The target is profilin from Trichomonas vaginalis.

Target sequence: MENILNEMIGKCAGAAIFSHTGIVWYTTPGFYTNTNEFRNFANVFVPNSKCVYDGISFQNQVYLTLSLSDEIYIGITNTSFAIMCKCKECIVFAYDENKITYDRLKQATVQLAQKIKENNLDSQDLGK

Starting nanobody, numbered sequentially along the chain: EVQLVESGGGLVQAGGSLRLSCAASGFTFSDAATYWYRQAPGKEREWVAAITIFGRRIYADSVKGRFTISRDNSKNTVYLQMNSLKPEDTAVYYCNVIRLDSSDSLRDYWGQGTQVTVSS

Co-folded model of the target and the binder:
């Protein structure tokens, strides 16, 4: 299962899969963030969460919400963007520091999240 | 066609005030995240203030309490009110807009800049 993010390697600065409570399942090589940032990422989809309005800290930058739906979050800084896709038991996160990659990375992130949902690859199936 | 036009720059004495405007056509500011940046001669461009699609306002530490970003949706304009100006605020100020277009693609637009000069 360590290869579930293999599709993302080389397509973005980093990607991760983590639980709705912020527990990390997978990251791409070199992806680093602190414990509070993972918890804050998960809170985007919590009803009545203030992080949608306050922004999300990641790698010492505050990402400001550009779009939020029930299952997809888009955040931006002046130089970067982040995409999160909600699954049943986890969240797929990807970011890049070059906005020209946005369309490709959004498509890849959404497709990976759909693969997880359709193949029941959430937390009960971590090794499959 | 998207256009950003900045205005309101000029020469002002230290302690004075200016209000910068960024007027947009081709999109609505309520659908976009908007930034003000500045660049002093010989220095890197630095962000100054931001206003989100939800109207949340965020400032760099160097301008907190002196500058106010705001948005007037009826005029499709974002403002930067600059009070208690200091010589170190001298720079070209740029409006920067980030939005999703009708094709759901990310767009990043910059205005031409407006010069602010604060004399001592």
């Amino acid at each position: 299962m360590e290869n579930i993010l293999n599709e993302m390697i080389g397509k973005c600065a980093g990607a991760a899969i983590f639980s709705h409570t912020g527990i990390v399942w997978y990251t791409t090589p070199g992806f680093y963030t602190n414990t509070n940032e993972f918890r804050n990422f998960a809170n985007v989809f919590v009803p009545n969460s203030k992080c949608v309005y306050d922004g999300i800290s990641f790698q010492n930058q505050v990402y400001l919400t550009l779009s939020l739906s029930d299952e997809i979050y888009i955040g931006i800084t002046n130089t970067s963007f982040a995409i999160m896709c909600k699954c049943k038991e986890c969240i797929v996160f990807a970011y890049d520091e070059n906005k020209i990659t946005y369309d490709r990375l959004k498509q890849a992130t959404v497709q990976l999240a759909q693969k997880i949902k359709e193949n029941n690859l959430d937390s009960q199936d971590l090794g499959k | 066609e998207v256009q950003l036009v900045e205005s309101g720059g000029g020469l002002v004495q230290a302690g004075g005030s200016l209000r910068l405007s960024c007027a947009a056509s081709g999109f609505t500011f309520s659908d976009a995240a908007t930034y003000w940046y500045r660049q002093a001669p010989g220095k890197e461009r630095e962000w100054v203030a931001a206003i989100t699609i939800f109207g949340r306002r965020i400032y760099a530490d160097s301008v907190k309490g002196r500058f106010t970003i705001s948005r007037d949706n009826s005029k499709n304009t974002v403002y930067l009110q600059m009070n208690s100006l200091k010589p170190e605020d001298t720079a070209v100020y740029y409006c920067n807009v980030i939005r999703l277009d009708s094709s759901d693609s990310l767009r990043d637009y910059w205005g031409q800049g407006t010069q602010v000069t604060v004399s001592s």

All structures and binding outcomes here are model predictions, and none was measured.

The first trial made the edit T52S in the nanobody's CDR2, where threonine packed against target L64. The modelled interface improved greatly, and the edited design became the parent sequence. Serine still touched L64, and binder I58 gained contact with target V62. Removing a methyl group may have let the loop settle closer to this strand.

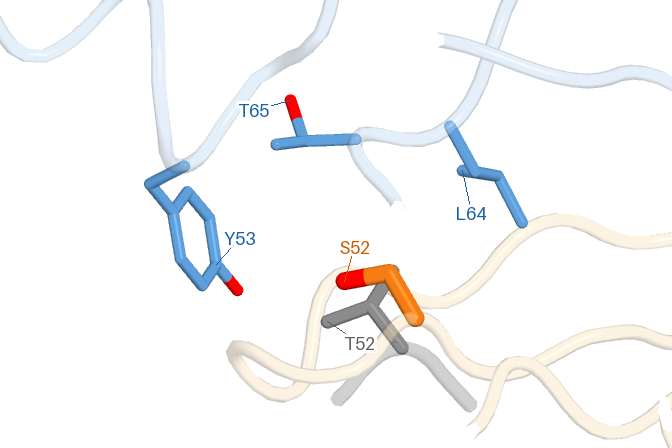
T52S near target Y53, L64 and T65, with the old side chain gray, the new one orange and target residues blue. Only one of the repeated predictions is pictured each time, with dashes for its possible hydrogen bonds; a bond that most other predictions lack is treated as absent in the text.

Trial 2 combined A33N in CDR1 with L100V in CDR3. The alanine had touched target I76, and the leucine target L66 and Y102. Computed binding went down, so both edits were dropped. N33 hydrogen-bonded to the target backbone at L64 and T65, but V100 fell short of Y102, and binder Y35 and W47 lost their contacts with target N78. The new bonds apparently did not repay these losses.

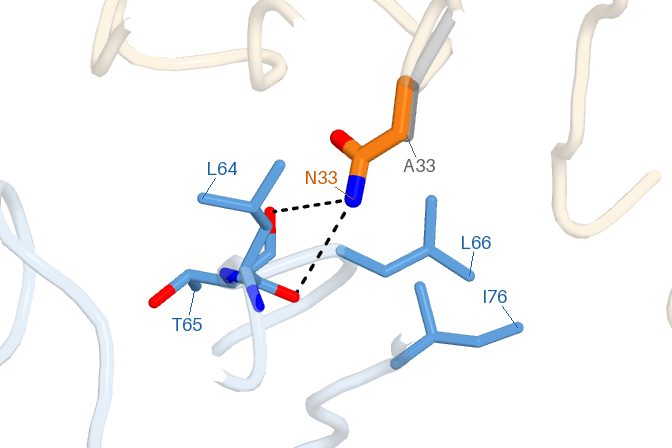
A33N beside target L64, T65, L66 and I76.

Trial 3, L106P, replaced a CDR3 leucine lying against target K99 and Y102. The variant was predicted to bind much more weakly and was discarded. Proline kept only Y102, although binder Y35 gained a hydrogen bond to the backbone of target T77. The ring probably covered too little of the helix and may have constrained the loop.

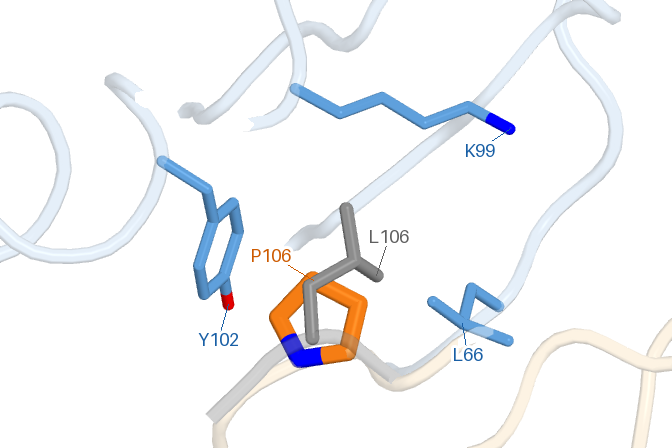
L106P with target L66, K99 and Y102.

Trial 4 paired F54Y in CDR2 with D108E in CDR3. F54 had rested on target V52, Y53 and T65, while D108 had no lasting contact. This design was expected to be a stronger binder and became the parent sequence. Tyrosine kept the same partners, and glutamate just reached target K99. A weak charge attraction was possible, but neither edit could be credited alone.

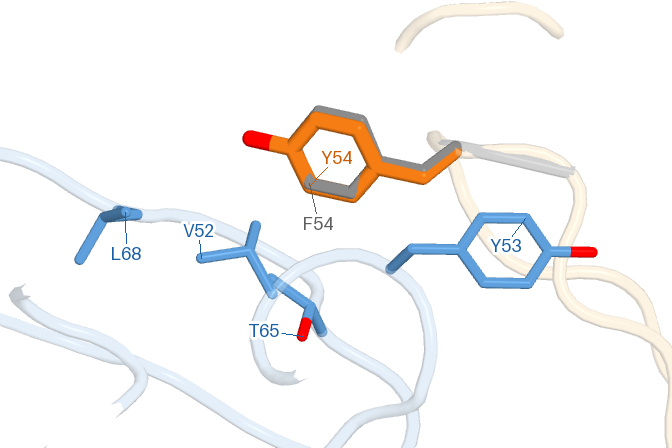
F54Y among target V52, Y53, T65 and L68.

In trial 5, S105Y and L106Y changed a serine hydrogen-bonded to target D103 and the leucine on target K99 and Y102. The modelled interface deteriorated, and the parent sequence stayed. Y105 packed against D103 without the serine's bond, while Y106 kept the leucine's partners and bonded to D103 through its backbone. Two adjacent rings may have been too bulky for this helix face.

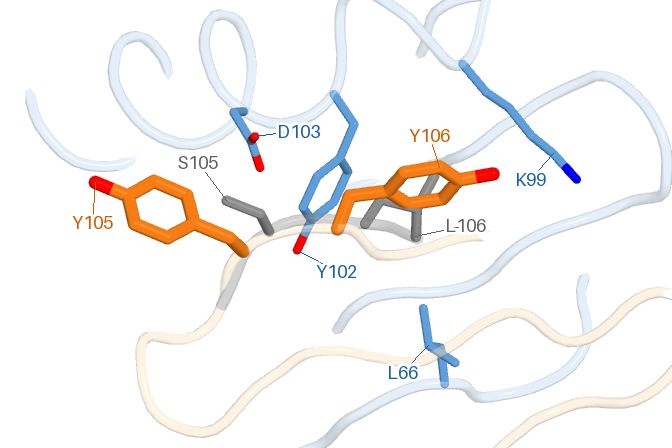
S105Y and L106Y facing target L66, K99, Y102 and D103.

Trial 6 made I98L and L100I in CDR3, where I98 touched target I76 and K99, and L100 touched target L66 and Y102. Computed binding held steady, and neither edit was kept. Both replacements retained their partners, suggesting that these sites tolerated different branching at the same size.

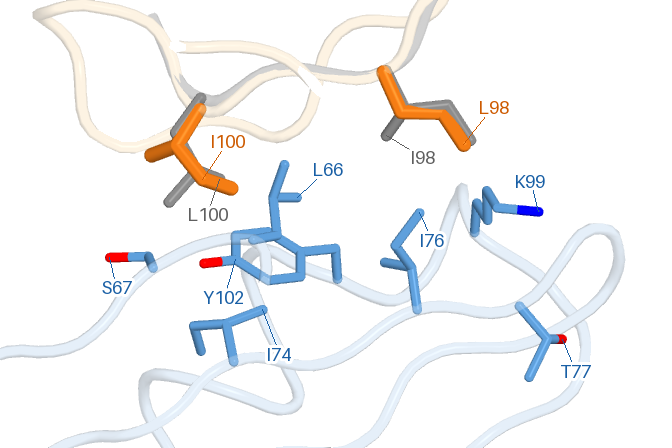
I98L and L100I near target L66, I76, K99 and Y102.

Trial 7 introduced A33V and Y54L. Alanine had contacted target I76, and tyrosine target V52, Y53 and T65. The design was predicted to bind more tightly and took over as the parent sequence. V33 spanned target L64, L66 and I76, and L54 kept all of tyrosine's partners, though binder Y35 left L64 and binder Y37 lost a backbone hydrogen bond to target N78. Valine plausibly filled the hydrophobic patch better, but its share of the gain was not isolated.

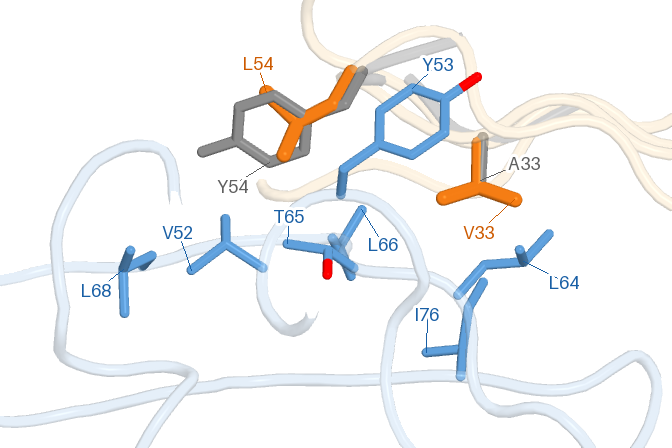
A33V and Y54L with target V52, Y53, L64, T65, L66 and I76.

Trial 8 took V33A together with I53R in CDR2. Valine had covered target L64, L66 and I76, and isoleucine target T65 and L66. Computed binding fell, and the pair was set aside. Alanine only grazed the patch. R53 packed on L66 and hydrogen-bonded to its backbone but lost T65, and binder R56 stopped packing on target D54 and L64. Thinner nonpolar coverage was a likely cost.

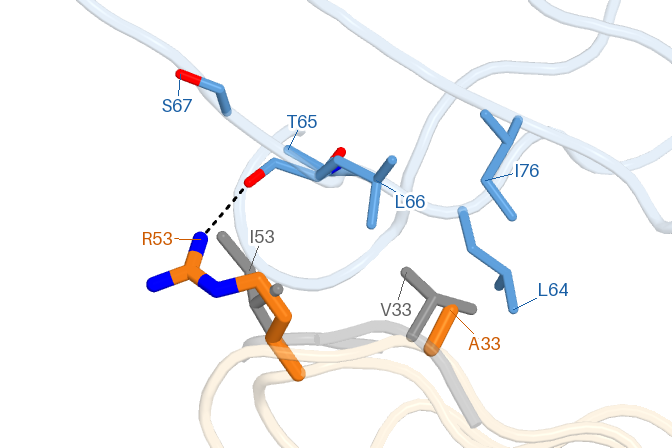
V33A and I53R beside target L64, T65, L66 and I76.

Trial 9 combined R56S in CDR2 with D104T in CDR3. R56 had lain against target Y53, D54 and L64, forming a salt bridge with D54, and D104 had bridged to target K106. The result was expected to be a weaker binder and was not retained. S56 touched only Y53, bonding to its backbone, while binder G55 lost its own bond to that residue. T104 merely brushed the target helix. Both salt bridges were gone, and either loss could have mattered.

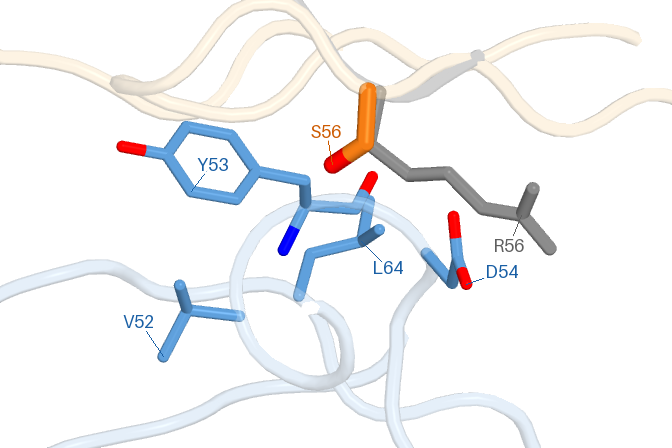
R56S near target V52, Y53, D54 and L64.

In trial 10, V33A and R56Y replaced the valine on target L64, L66 and I76 and the arginine paired with target D54. The modelled interface deteriorated, leaving the parent sequence in place. A33 held only I76. Y56 packed broadly on target Y53, D54, G55 and L64, but the salt bridge and binder G55's backbone bond disappeared. Aromatic packing seemingly could not offset the combined losses.

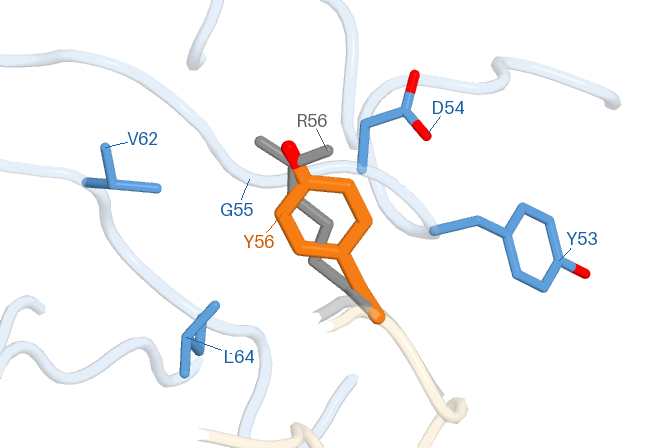
R56Y against target Y53, D54, G55 and L64.

Trial 11 made D31N in CDR1 and S52M. D31 had grazed target L66, and S52 had sat against target L64. Computed binding dropped sharply, and both edits were rejected. N31 made no stable contact. M52 still touched L64, but its neighbours suffered: binder I53 lost target T65, binder G55 lost target Y53, and R56 lost L64. Given the earlier response to T52S, crowding by methionine was the likelier cause.

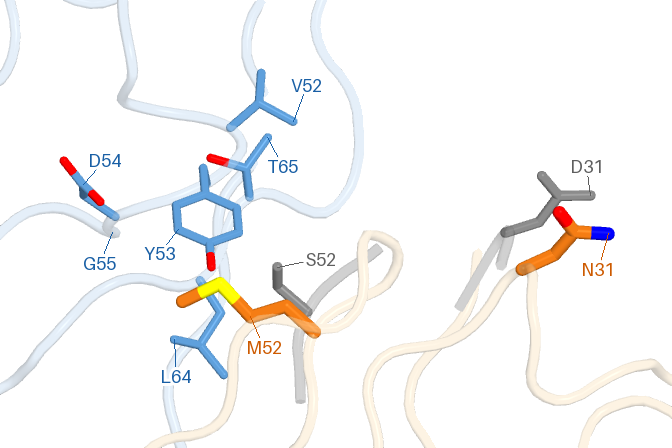
S52M and D31N with target Y53, D54, L64 and T65.

Trial 12 paired V33I, at the valine on target L64, L66 and I76, with L106V, at the leucine on target K99 and Y102. The variant was predicted to bind more weakly and went no further. I33 kept the same partners, while V106 traded K99 for target F81. Binder E108 gained a salt bridge to K99, but R56 lost its bridge to target D54, and binder I53 lost target T65. Extra bulk at 33 may have displaced CDR2, or valine may have been too short at 106.

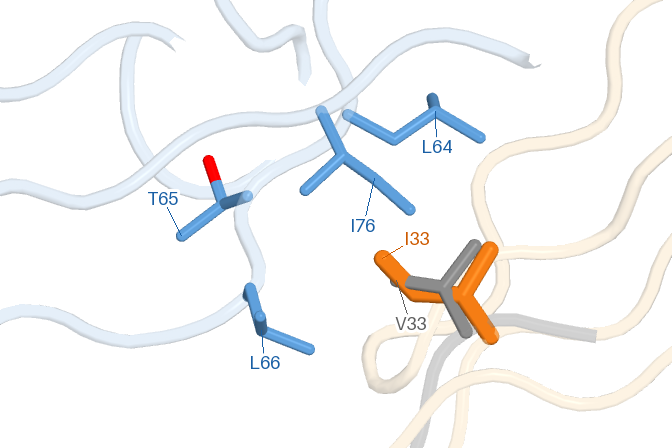
V33I among target L64, T65, L66 and I76.

Trial 13 changed CDR3 with R99L and D104T. The arginine had only skimmed target L66, and the aspartate had paired with target K106. The modelled interface was essentially unchanged, and the parent sequence stood. L99 remained marginal, and T104 gave up the salt bridge. That bridge thus seemed dispensable, which pointed to R56S as the main cost in trial 9.

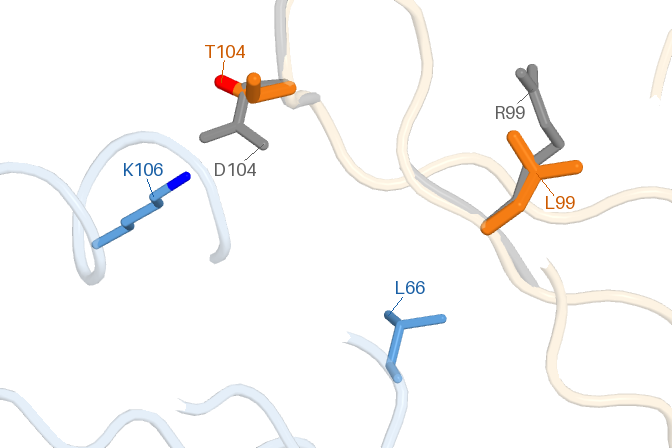
R99L and D104T near target L66 and K106.

In trial 14, R56L and L100F replaced the arginine bridging to target D54 and the leucine on target L66 and Y102. This design was expected to be a far weaker binder and was discarded. L56 packed on target D54, G55 and L64, but the salt bridge and binder G55's backbone bond were lost again. F100 additionally reached target I74. A nonpolar group against an acid probably hurt, and the larger ring may have added strain.

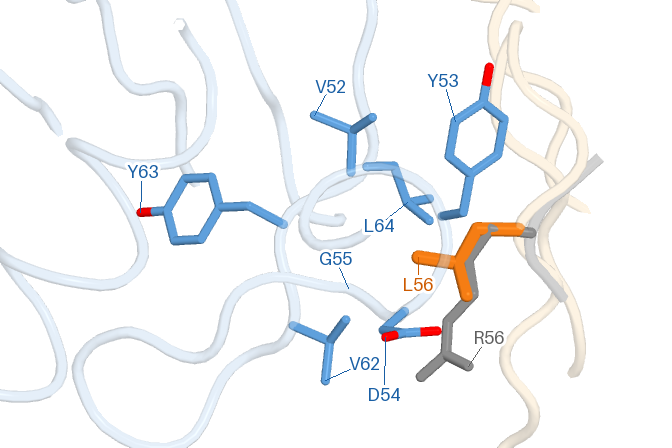
R56L beside target Y53, D54, G55 and L64.

Trial 15 combined V33N with A50S in CDR2. Valine had packed on target L64, L66 and I76, while alanine scarcely met L64. Computed binding went down, so neither edit was carried forward. S50 stayed peripheral. As in trial 2, N33 bonded to the target backbone at L64 and T65, missed I76, and coincided with binder Y35 losing its bond to target N78. An amide appeared to suit this greasy patch poorly.

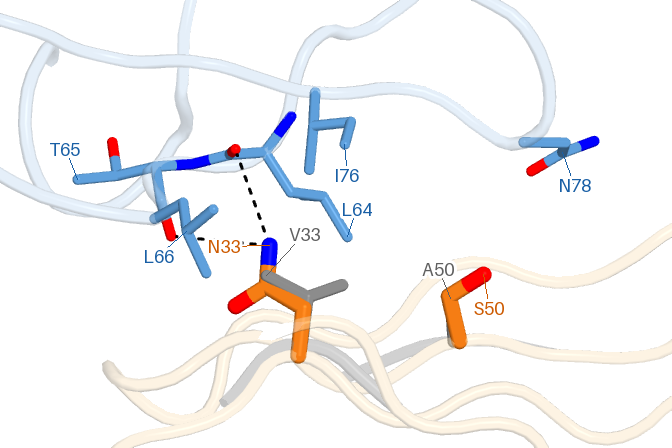
V33N and A50S with target L64, T65, L66, I76 and N78.

Trial 16 made L100I and S105A, altering the leucine on target L66 and Y102 and the serine bonded to target D103. Predicted binding was about the same, and the edits were not adopted. Isoleucine again kept both partners, while alanine only brushed D103, suggesting that the hydrogen bond contributed little.

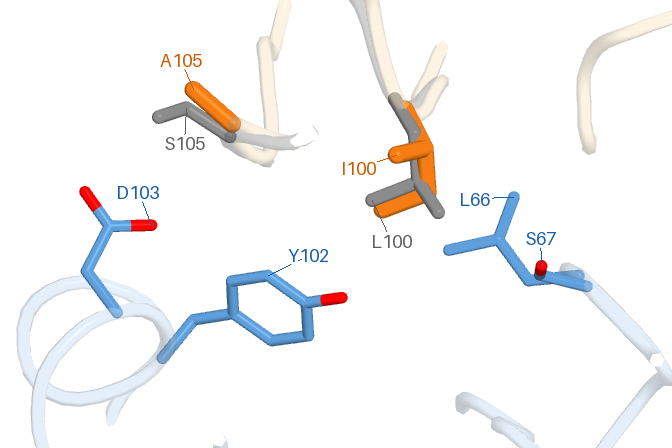
L100I and S105A near target L66, Y102 and D103.

Trial 17 tested S105T alone, at the same serine facing target D103. Computed binding showed no real change, and serine stayed. Threonine made only glancing contact, further evidence that the bond was optional.

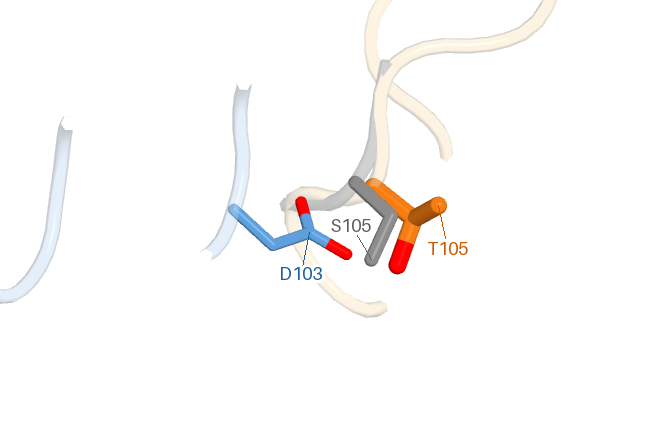
S105T next to target D103.

The best design came from trial 7 and differed from the start by A33V, T52S, F54L and D108E. It was predicted to bind much more tightly than the starting nanobody, with a confidently modelled interface.

Final sequence: EVQLVESGGGLVQAGGSLRLSCAASGFTFSDAVTYWYRQAPGKEREWVAAISILGRRIYADSVKGRFTISRDNSKNTVYLQMNSLKPEDTAVYYCNVIRLDSSDSLREYWGQGTQVTVSS

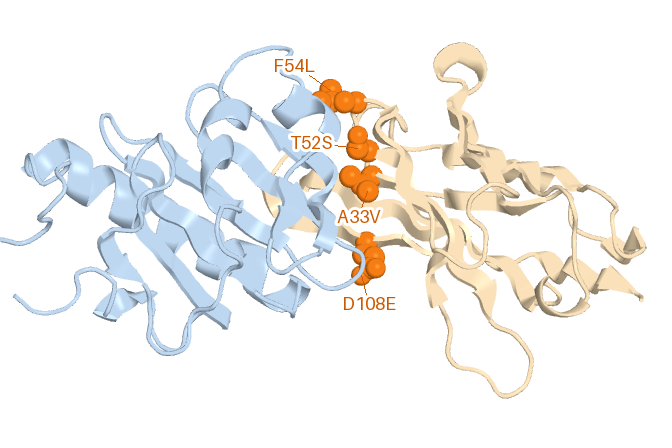
The final complex, with the target pale blue, the binder pale orange and side chains that differ from the start as orange spheres.

The predictions favored close nonpolar coverage of target L64, L66 and I76, with valine at binder position 33, isoleucine at 53 and leucine or isoleucine at 98 and 100. Serine at 52 gave the only isolated gain. Binder position 54 accepted leucine or an aromatic ring against target V52, Y53 and T65. The modelled interface also favored arginine at 56 opposite target D54 and leucine at 106 on target K99 and Y102, with binder Y35 and W47 resting against target N78. The polar contacts of binder positions 104 and 105 looked optional. The predictions argued against proline at 106 and, less directly because those edits came in pairs, against bulk at 52, losing the arginine at 56, resizing 100 or 106, and alanine, asparagine or isoleucine at 33.